Q: Which surface of the target does this antibody cover?
A: The target is a type II toxin-antitoxin system toxin of the death-on-curing family, from Eubacteriales. The starting antibody sits on a helix running through the target's Gln96, Gln97, Glu98, Ile100, Arg101 and Phe104, and reaches Arg93 and Leu111 to either side. Arg101 is the hub: heavy Asp33 and light Asp96 both form salt bridges with it, and heavy Phe52 packs against it. Every structure and every verdict here is computed, not measured in a laboratory.

Q: Here are the sequences, numbered sequentially along each chain.
Target: MINLTLEEVLLLHEKLLNITDGLAGTRDLGLLESALYGVLQGFGNEEAYPTPEQRAARLAFSITQNHPFLDGNKRTAMLVMLMTLRLNQVQIRYSQQELIRLGFSVADGSLGYEGILNWINHHKLQGSDG
Starting antibody, heavy then light: VH: EVQLVESGGGLIQPGGSLRLSCAASGLTISDGDMSWVRQAPGKGLEWVSVIFDHGTTHYADSVKGRFTISRDNSKNTLYLQMNSLRAEDTAVYYCARLHGEEDSWGQGTLVTVSS VL: DIQMTQSPSSLSASVGDRVTITCQASQDNSNTLNWYQQKPGKAPKLLIYDANNLQTGVPSRFSGSGSGTDFTFTISSLQPEDIATYYCQQGGPDSDTFGQGTRLEIK

The predicted pose of the binder on its target:
Amino acid sequence: MINLTLEEVLLLHEKLLNITDGLAGTRDLGLLESALYGVLQGFGNEEAYPTPEQRAARLAFSITQNHPFLDGNKRTAMLVMLMTLRLNQVQIRYSQQELIRLGFSVADGSLGYEGILNWINHHKLQGSDG
Amino acid sequence: EVQLVESGGGLIQPGGSLRLSCAASGLTISDGDMSWVRQAPGKGLEWVSVIFDHGTTHYADSVKGRFTISRDNSKNTLYLQMNSLRAEDTAVYYCARLHGEEDSWGQGTLVTVSS
Amino acid sequence: DIQMTQSPSSLSASVGDRVTITCQASQDNSNTLNWYQQKPGKAPKLLIYDANNLQTGVPSRFSGSGSGTDFTFTISSLQPEDIATYYCQQGGPDSDTFGQGTRLEIK
């Protein structure tokens, strides 16, 4: 399982917002760390998020809700989700419109973790199960 | 092949009600957003309503409170319940998946609201 | 609700002409603006999605450009089969708004 590091997420955010100092764009670095560590959580010997789809959904939810950046939290959350899926060879198909709607739905509270996971699974290409 | 087939159109008096159906094959209604789009005779396209894959619905201001979009996933069918119909609701009603590269439209069903 | 303003309402041009149609959105929605062609008696057909992406199977004489709230649709060399009404459409968080349309005729 390939996971994005804190440094990689900060770089993605910097490039997305076209800023030269990623820490200047951060509201609370601890909240970003909490989101990233949260996908590694488990109960006893079981991982809470053992599949790439589950980790991607949890990251999208946690970054959006924790609001670690001054700006671009929705867009960064969606980008981290997409990169996590791609790095773990999960291919999804979606329109730009659908992705934007997902981000707004997570931000306004109409979708939680399970809703994001369902969205990923509904948009998955058949060959990506492989 | 994707097919969307609308039905339920017809002639109705003002104040009446109709329910439109859109039966889908080759795509799953619940796997993406579904929309109703209408076109009055000789006029342009007008978006009417959308239901998202997770069930959230939205409506054009001109139909809010009168129209309800819904679906039955077991029948793979989209619906538009139209109440309190007015003459200005006269149009061909299209069922559509507005999905960029995989955009799909039905043939439309005519609704005529007239005394 | 997103409002779409499309210009012109109608246009007459000769075969071989360059045709330009514009669309202005009331708010920026990350360039999710699409262009449709509709021929009489038929459902609309998608030509351009997300401002500038040519749909598979659509001739390369069709193109889209623009960003933010101002978008342009171009036919580089008009052909007889391009007689149709053209619509811009933009998805939004809660709507799928269409422009009012541009009726294109051949002189």
The first round makes four light-chain substitutions: Asp50→Lys, Pro93→Ala, Ser95→Thr and Asp96→Asn. Asp50 only grazes the target's Gln96, Pro93 packs on Phe104, Ser95 gives Arg101 a backbone hydrogen bond, and Asp96 bonds to Gln97 and Arg101. Better binder, worse binder, or equivalent?
A: Worse binder, by a wide margin, in the prediction. The model finds no reliable placement for the variant, so there are no new contacts to read. Asn96 lacks the negative charge that pairs with the target's Arg101, which probably hurts, but the four changes can't be separated. The parent sequence stays.

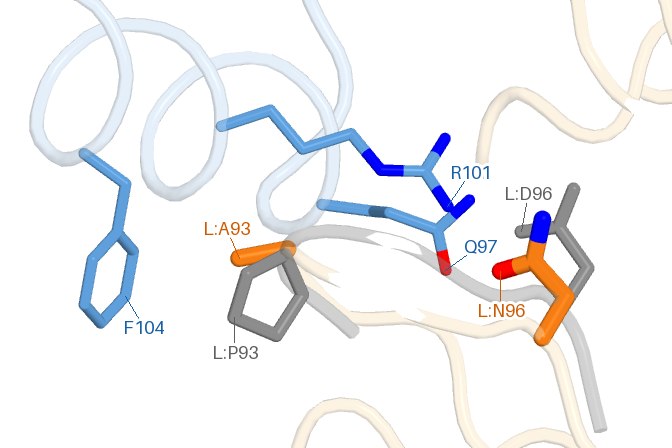
Light Pro93→Ala and Asp96→Asn laid onto the earlier pose near target Gln97, Arg101 and Phe104, with old side chains gray, new ones orange and target residues blue. Only one of the repeated predictions is pictured each time, with dashes for its possible hydrogen bonds; some don't hold up in repeat predictions, and the text doesn't count them.

Q: The next round pairs heavy Phe52→Trp with light Gly91→Arg. Phe52 packs on the target's Arg101, and Gly91 offers Gln97 a backbone hydrogen bond. What is the effect on affinity?
A: Predicted affinity decreases, and the parent sequence is kept. Again the pose is too uncertain to interpret. Arg91 would bring positive charge to a site built around the target's Arg101, a likely handicap, though Trp52 could share the blame.

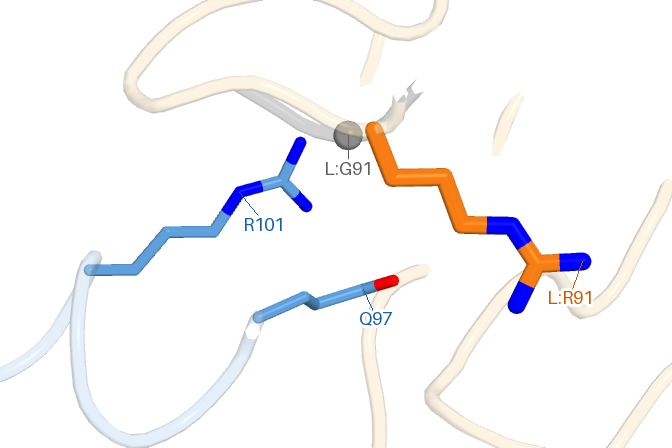
Light Gly91→Arg beside target Gln97 and Arg101.

Q: Now heavy His54→Phe and Thr56→Asn join light Ser30→Asp and Asn52→Asp. His54 packs on the target's Leu111 and Ser30 on Ile100; Thr56 and Asn52 have no steady contact. Is the interaction likely to be reinforced?
A: Yes, likely reinforced, according to the prediction, and all four substitutions enter the parent sequence. Phe54 now packs on the target's Leu102, Ser105, Leu111 and Trp119, while Asn56 hydrogen-bonds to Ser105 and Ser110. Asp30 keeps Ile100 and adds a backbone hydrogen bond to Gln96. Asp52 still touches nothing steadily. A larger, greasier side chain among Leu102, Leu111 and Trp119 plausibly helps, but the gain belongs to the group.

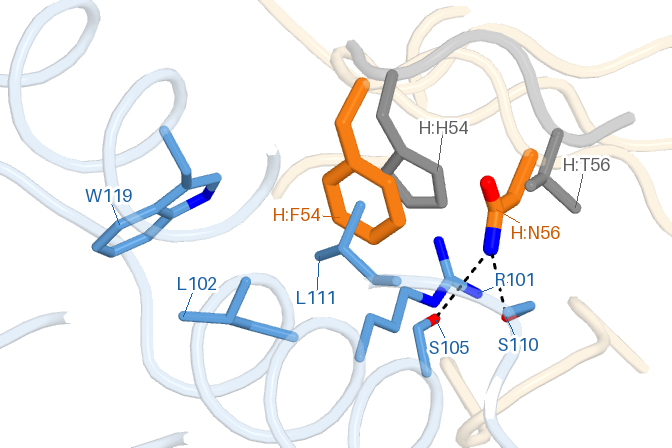
Heavy His54→Phe and Thr56→Asn near target Arg101, Leu102, Ser105, Ser110, Leu111 and Trp119.

Q: This round makes heavy Ser30→Val, Phe52→Leu and Phe54→Val, with light Asp30→Arg. Heavy Ser30 brushes the target's His122; the other three have the contacts already described. Would this variant be preferred over the parent sequence?
A: No, the parent sequence is predicted to bind better. Leu52 still packs on the target's Arg101, and Val30 changes little. Val54, however, keeps only Leu111 and Trp119, losing Leu102 and Ser105. Light Arg30 packs on Ile100 but sits near the like-charged Arg75. The smaller Val54 and that repulsion are both plausible causes.

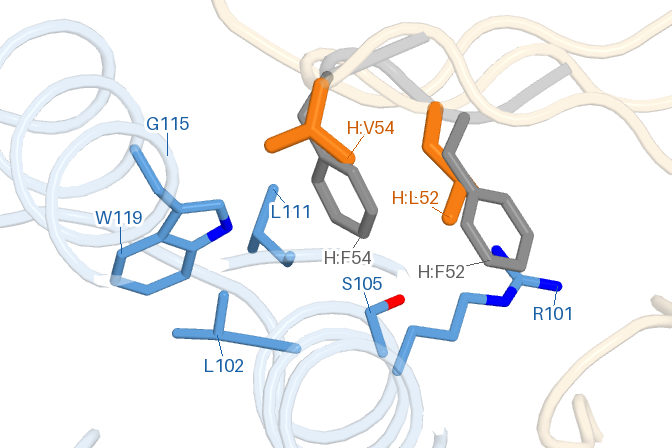
Heavy Phe52→Leu and Phe54→Val near target Arg101, Leu102, Ser105, Leu111, Gly115 and Trp119.

Q: Consider heavy His58→Ala with light Asp30→Thr. His58 grazes the target's Phe104; Asp30 packs on Ile100 and has its backbone bond to Gln96. Better, worse, or equivalent?
A: Worse binder, the model predicts, so neither change is kept. Ala58 loses the touch on Phe104. Thr30 retains the backbone bond to Gln96 but not the packing on Ile100. Heavy Phe54 gains contact with Arg101, evidently without compensating. Lost contact at both edited positions may explain the drop.

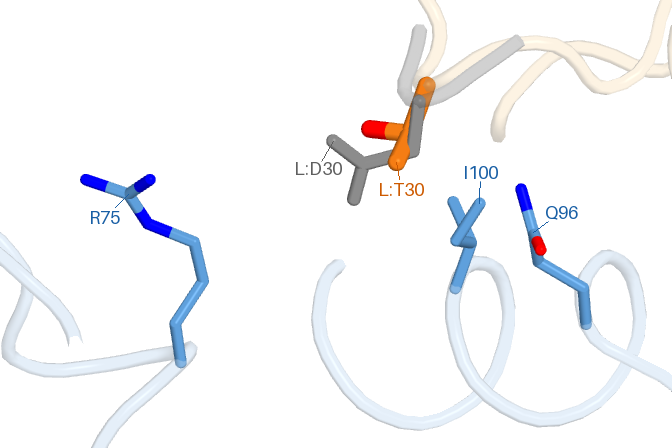
Light Asp30→Thr near target Arg75, Gln96 and Ile100.

Q: Four light-chain substitutions come next: Asn29→Leu, Asp30→Ser, Gly91→Lys and Pro93→Thr. Asn29 lightly meets the target's Ile100, Gly91 lightly meets Gln97 and Arg101, and Pro93 packs on Phe104. How does affinity respond?
A: It is predicted to decrease, and the parent sequence stands. Thr93 still packs on the target's Phe104, but Leu29 has no steady contact and Ser30 merely skims Ile100. Lys91 packs on Gln97 while placing its positive charge near Arg101, a probable penalty. Heavy His99 also stops packing on Glu98.

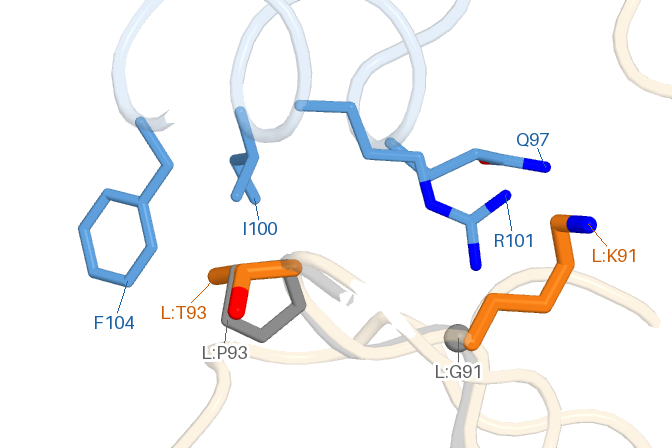
Light Gly91→Lys and Pro93→Thr near target Gln97, Ile100, Arg101 and Phe104.

Q: What about heavy Leu98→Gly with light Asp50→Phe? Leu98 makes a backbone hydrogen bond to the target's Gln97, and Asp50 only skims Gln96. Is binding likely reinforced?
A: No, likely undermined, and the predicted loss is large. The parent sequence is unchanged. No dependable pose emerges, so the contacts can't say which substitution does the damage.

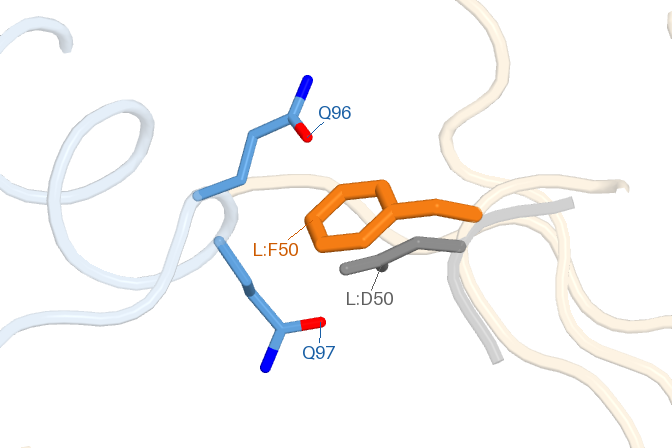
Light Asp50→Phe laid onto the earlier pose near target Gln96 and Gln97.

Q: Next, heavy His58→Tyr and Asp103→Asn. His58 grazes the target's Phe104, while Asp103 has no steady contact. Would this pair be preferred?
A: Yes, it is predicted to bind better, and both substitutions are carried forward. Tyr58 packs firmly on the target's Phe104, and Asn103 remains out of contact. Elsewhere, heavy His99 shifts from Glu98 to Gln97, light Asp30 gains packing on Gln96, and heavy Glu102 loses its salt bridge with Arg93. A larger aromatic facing Phe104 is the likeliest benefit, though the pair isn't tested apart.

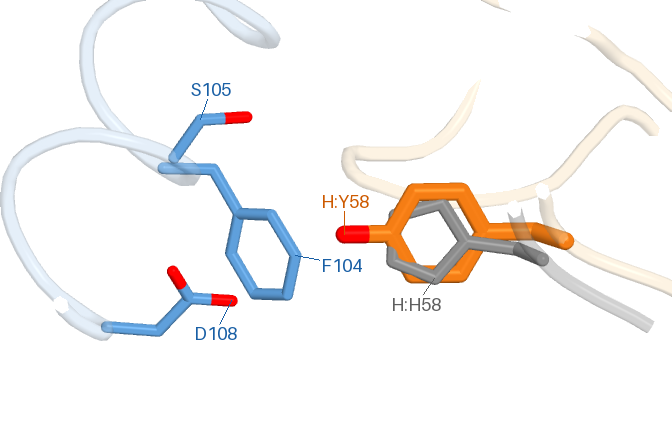
Heavy His58→Tyr near target Phe104, Ser105 and Asp108.

Q: This round substitutes heavy Asp33→Trp and Phe54→Ile. Asp33 has a salt bridge with the target's Arg101, despite lying near the like-charged Glu98; Phe54 fills the area around Leu102, Ser105, Leu111 and Trp119. Better, worse, or equivalent?
A: Worse binder, predicted to be far worse, and the parent sequence remains. The pose is unreliable. Trp33 cannot form the salt bridge with the target's Arg101, a reasonable suspect, but Ile54 changes at the same time.

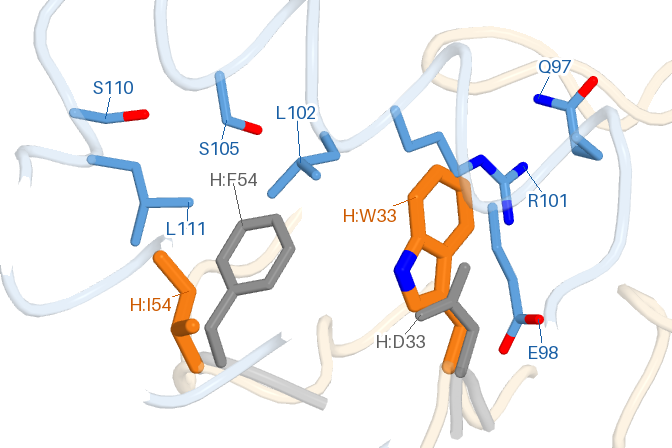
Heavy Asp33→Trp and Phe54→Ile laid onto the earlier pose near target Gln97, Glu98, Arg101, Leu102, Ser105, Ser110 and Leu111.

Q: Now heavy Asn56→Ile and His99→Gly accompany light Pro93→Phe and Ser95→Asn. Asn56 hydrogen-bonds to the target's Ser105 and Ser110, His99 packs on Gln97, Pro93 packs on Phe104, and Ser95 gives Arg101 a backbone bond. What happens to affinity?
A: Affinity is predicted to fall sharply, so all four are dropped. No trustworthy pose is available. Ile56 cannot replace the side-chain hydrogen bonding of Asn56, which may contribute, but no single culprit can be named.

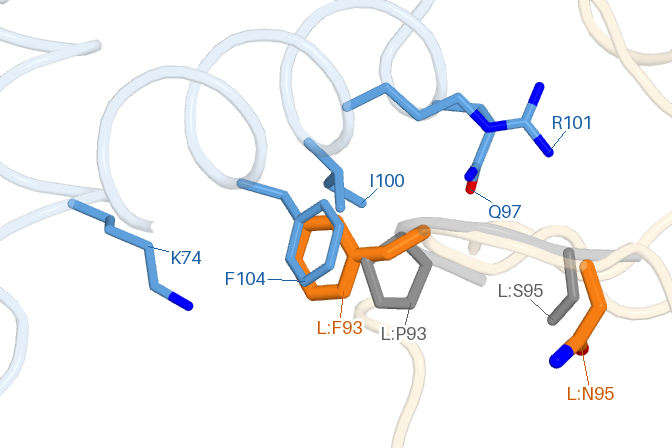
Light Pro93→Phe and Ser95→Asn laid onto the earlier pose near target Lys74, Gln97, Ile100, Arg101 and Phe104.

Q: Two neighbours on the heavy chain change together: Gly100→Tyr and Glu101→Tyr. Gly100 makes a backbone hydrogen bond to the target's Ser95, and Glu101 a salt bridge with Arg93. Is the interaction likely reinforced?
A: Yes, likely reinforced, in the model's estimate, and both tyrosines join the parent sequence. Tyr100 packs on the target's Ser95. Tyr101 gives up the salt bridge but packs on Arg93, Tyr94, Ser95 and Glu98, and hydrogen-bonds to Glu98. Heavy His99 regains Glu98, while light Asn29 and Thr32 lose hydrogen bonds to Gln97. The broad contact of Tyr101 probably outweighs the lost charge pair.

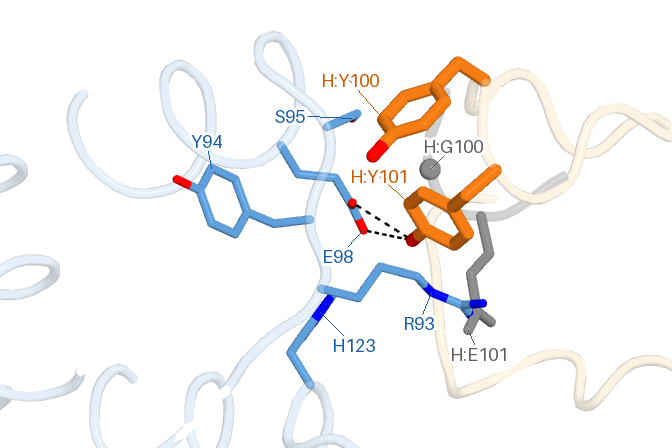
Heavy Gly100→Tyr and Glu101→Tyr near target Arg93, Tyr94, Ser95, Glu98 and His123.

Q: Heavy Phe52→Gln and Asn56→Gln are next. Phe52 packs on the target's Arg101, and Asn56 bonds to Ser105 and Ser110. Would this variant be preferred?
A: No, the parent sequence is predicted to bind much better. Gln52 still packs on the target's Arg101, but Gln56 only grazes Ser110, and heavy Phe54 loses Leu102. The missing hydrogen bonds at position 56 are a likely factor; swapping aromatic Phe52 for a polar chain may be another.

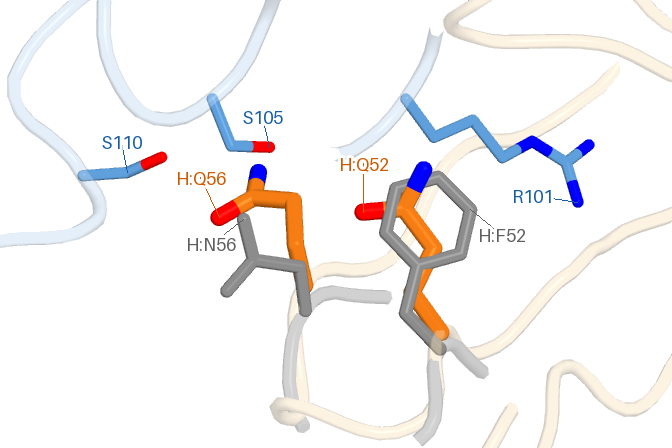
Heavy Phe52→Gln and Asn56→Gln near target Arg101, Ser105 and Ser110.

Q: Take heavy Tyr101→Asp with light Asn34→Leu. Tyr101 packs on the target's Arg93, Tyr94, Ser95 and Glu98 and bonds to Glu98; Asn34 has no steady contact. Better, worse, or equivalent?
A: Worse binder, by prediction, and the parent sequence holds. Asp101 forms a salt bridge with the target's Arg93 but loses everything else Tyr101 had. Leu34 still makes no steady contact, and light Asp30 recovers its backbone bond to Gln96. One charge pair seems a poor exchange for the tyrosine's wide surface.

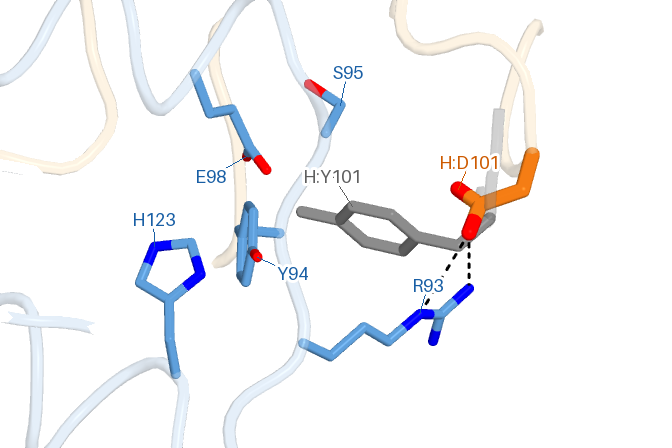
Heavy Tyr101→Asp near target Arg93, Tyr94, Ser95, Glu98 and His123.

Q: Heavy Tyr101→Asp appears again, now with heavy His99→Glu and Glu102→Asp and light Thr32→Asn. His99 bonds to the target's Ser95 and Glu98 and packs on Glu98; Glu102 has no steady contact; Thr32 packs on Gln96 and Gln97. What is the effect on affinity?
A: Predicted affinity decreases, and none of the four is adopted. Asp101 again keeps only the salt bridge with the target's Arg93. Glu99 bonds to Ser95 and Gln97 but crowds the like-charged Glu98. Asn32 loses Gln96, and Asp102 stays out of contact. Repulsion at Glu98 and the missing tyrosine are both plausible reasons.

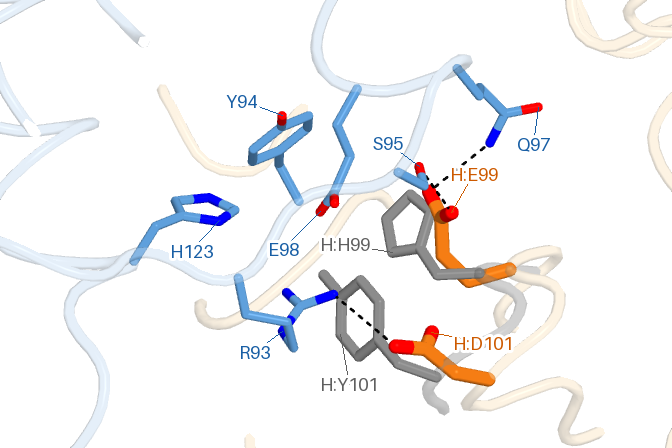
Heavy His99→Glu and Tyr101→Asp near target Arg93, Tyr94, Ser95, Gln97, Glu98 and His123.

Q: Which sequence is the best overall, then?
A: The one holding the substitutions from the three improving rounds: heavy His54→Phe, Thr56→Asn, His58→Tyr, Gly100→Tyr, Glu101→Tyr and Asp103→Asn, with light Ser30→Asp and Asn52→Asp. It is predicted to be far better than the start.
Best antibody, heavy then light: VH: EVQLVESGGGLIQPGGSLRLSCAASGLTISDGDMSWVRQAPGKGLEWVSVIFDFGNTYYADSVKGRFTISRDNSKNTLYLQMNSLRAEDTAVYYCARLHYYENSWGQGTLVTVSS VL: DIQMTQSPSSLSASVGDRVTITCQASQDNDNTLNWYQQKPGKAPKLLIYDADNLQTGVPSRFSGSGSGTDFTFTISSLQPEDIATYYCQQGGPDSDTFGQGTRLEIK

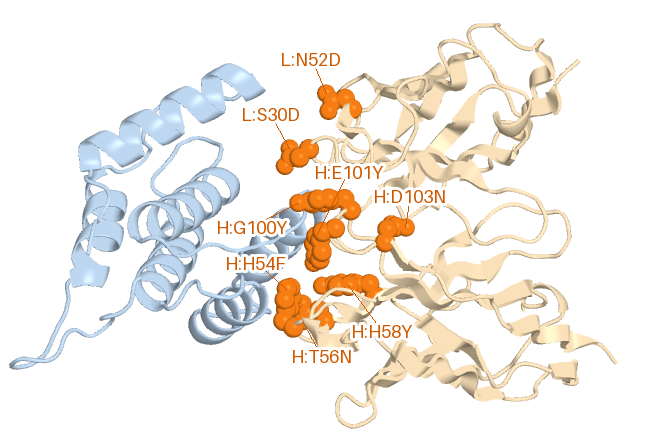
The whole final complex, with the target pale blue, the antibody pale orange and the side chains that differ from the start shown as orange spheres.

Q: What does this target want from a binder?
A: The predictions favor negative charge around the target's Arg101, supplied by heavy Asp33 and light Asp96, and no added positive charge at light 91, where Arg and Lys both appear in losing rounds. They favor aromatics on the heavy chain: Phe52 on Arg101, Phe54 among Leu102, Leu111 and Trp119, and Tyr58 on Phe104. Smaller aliphatic chains at 54 fare badly, always in company. Heavy 56 suits a compact polar Asn that reaches Ser105 and Ser110; Gln and Ile both sit in losing rounds.

Near Arg93 and Glu98, the predictions favor Tyr101 over an acid, while His99 looks preferable to Glu beside Glu98. On the light chain, Asp30 by Ile100 and Arg75, and Pro93 on Phe104, outlast every alternative tried, though never in isolation. Because every round combines substitutions, these are preferences to test singly, not settled rules.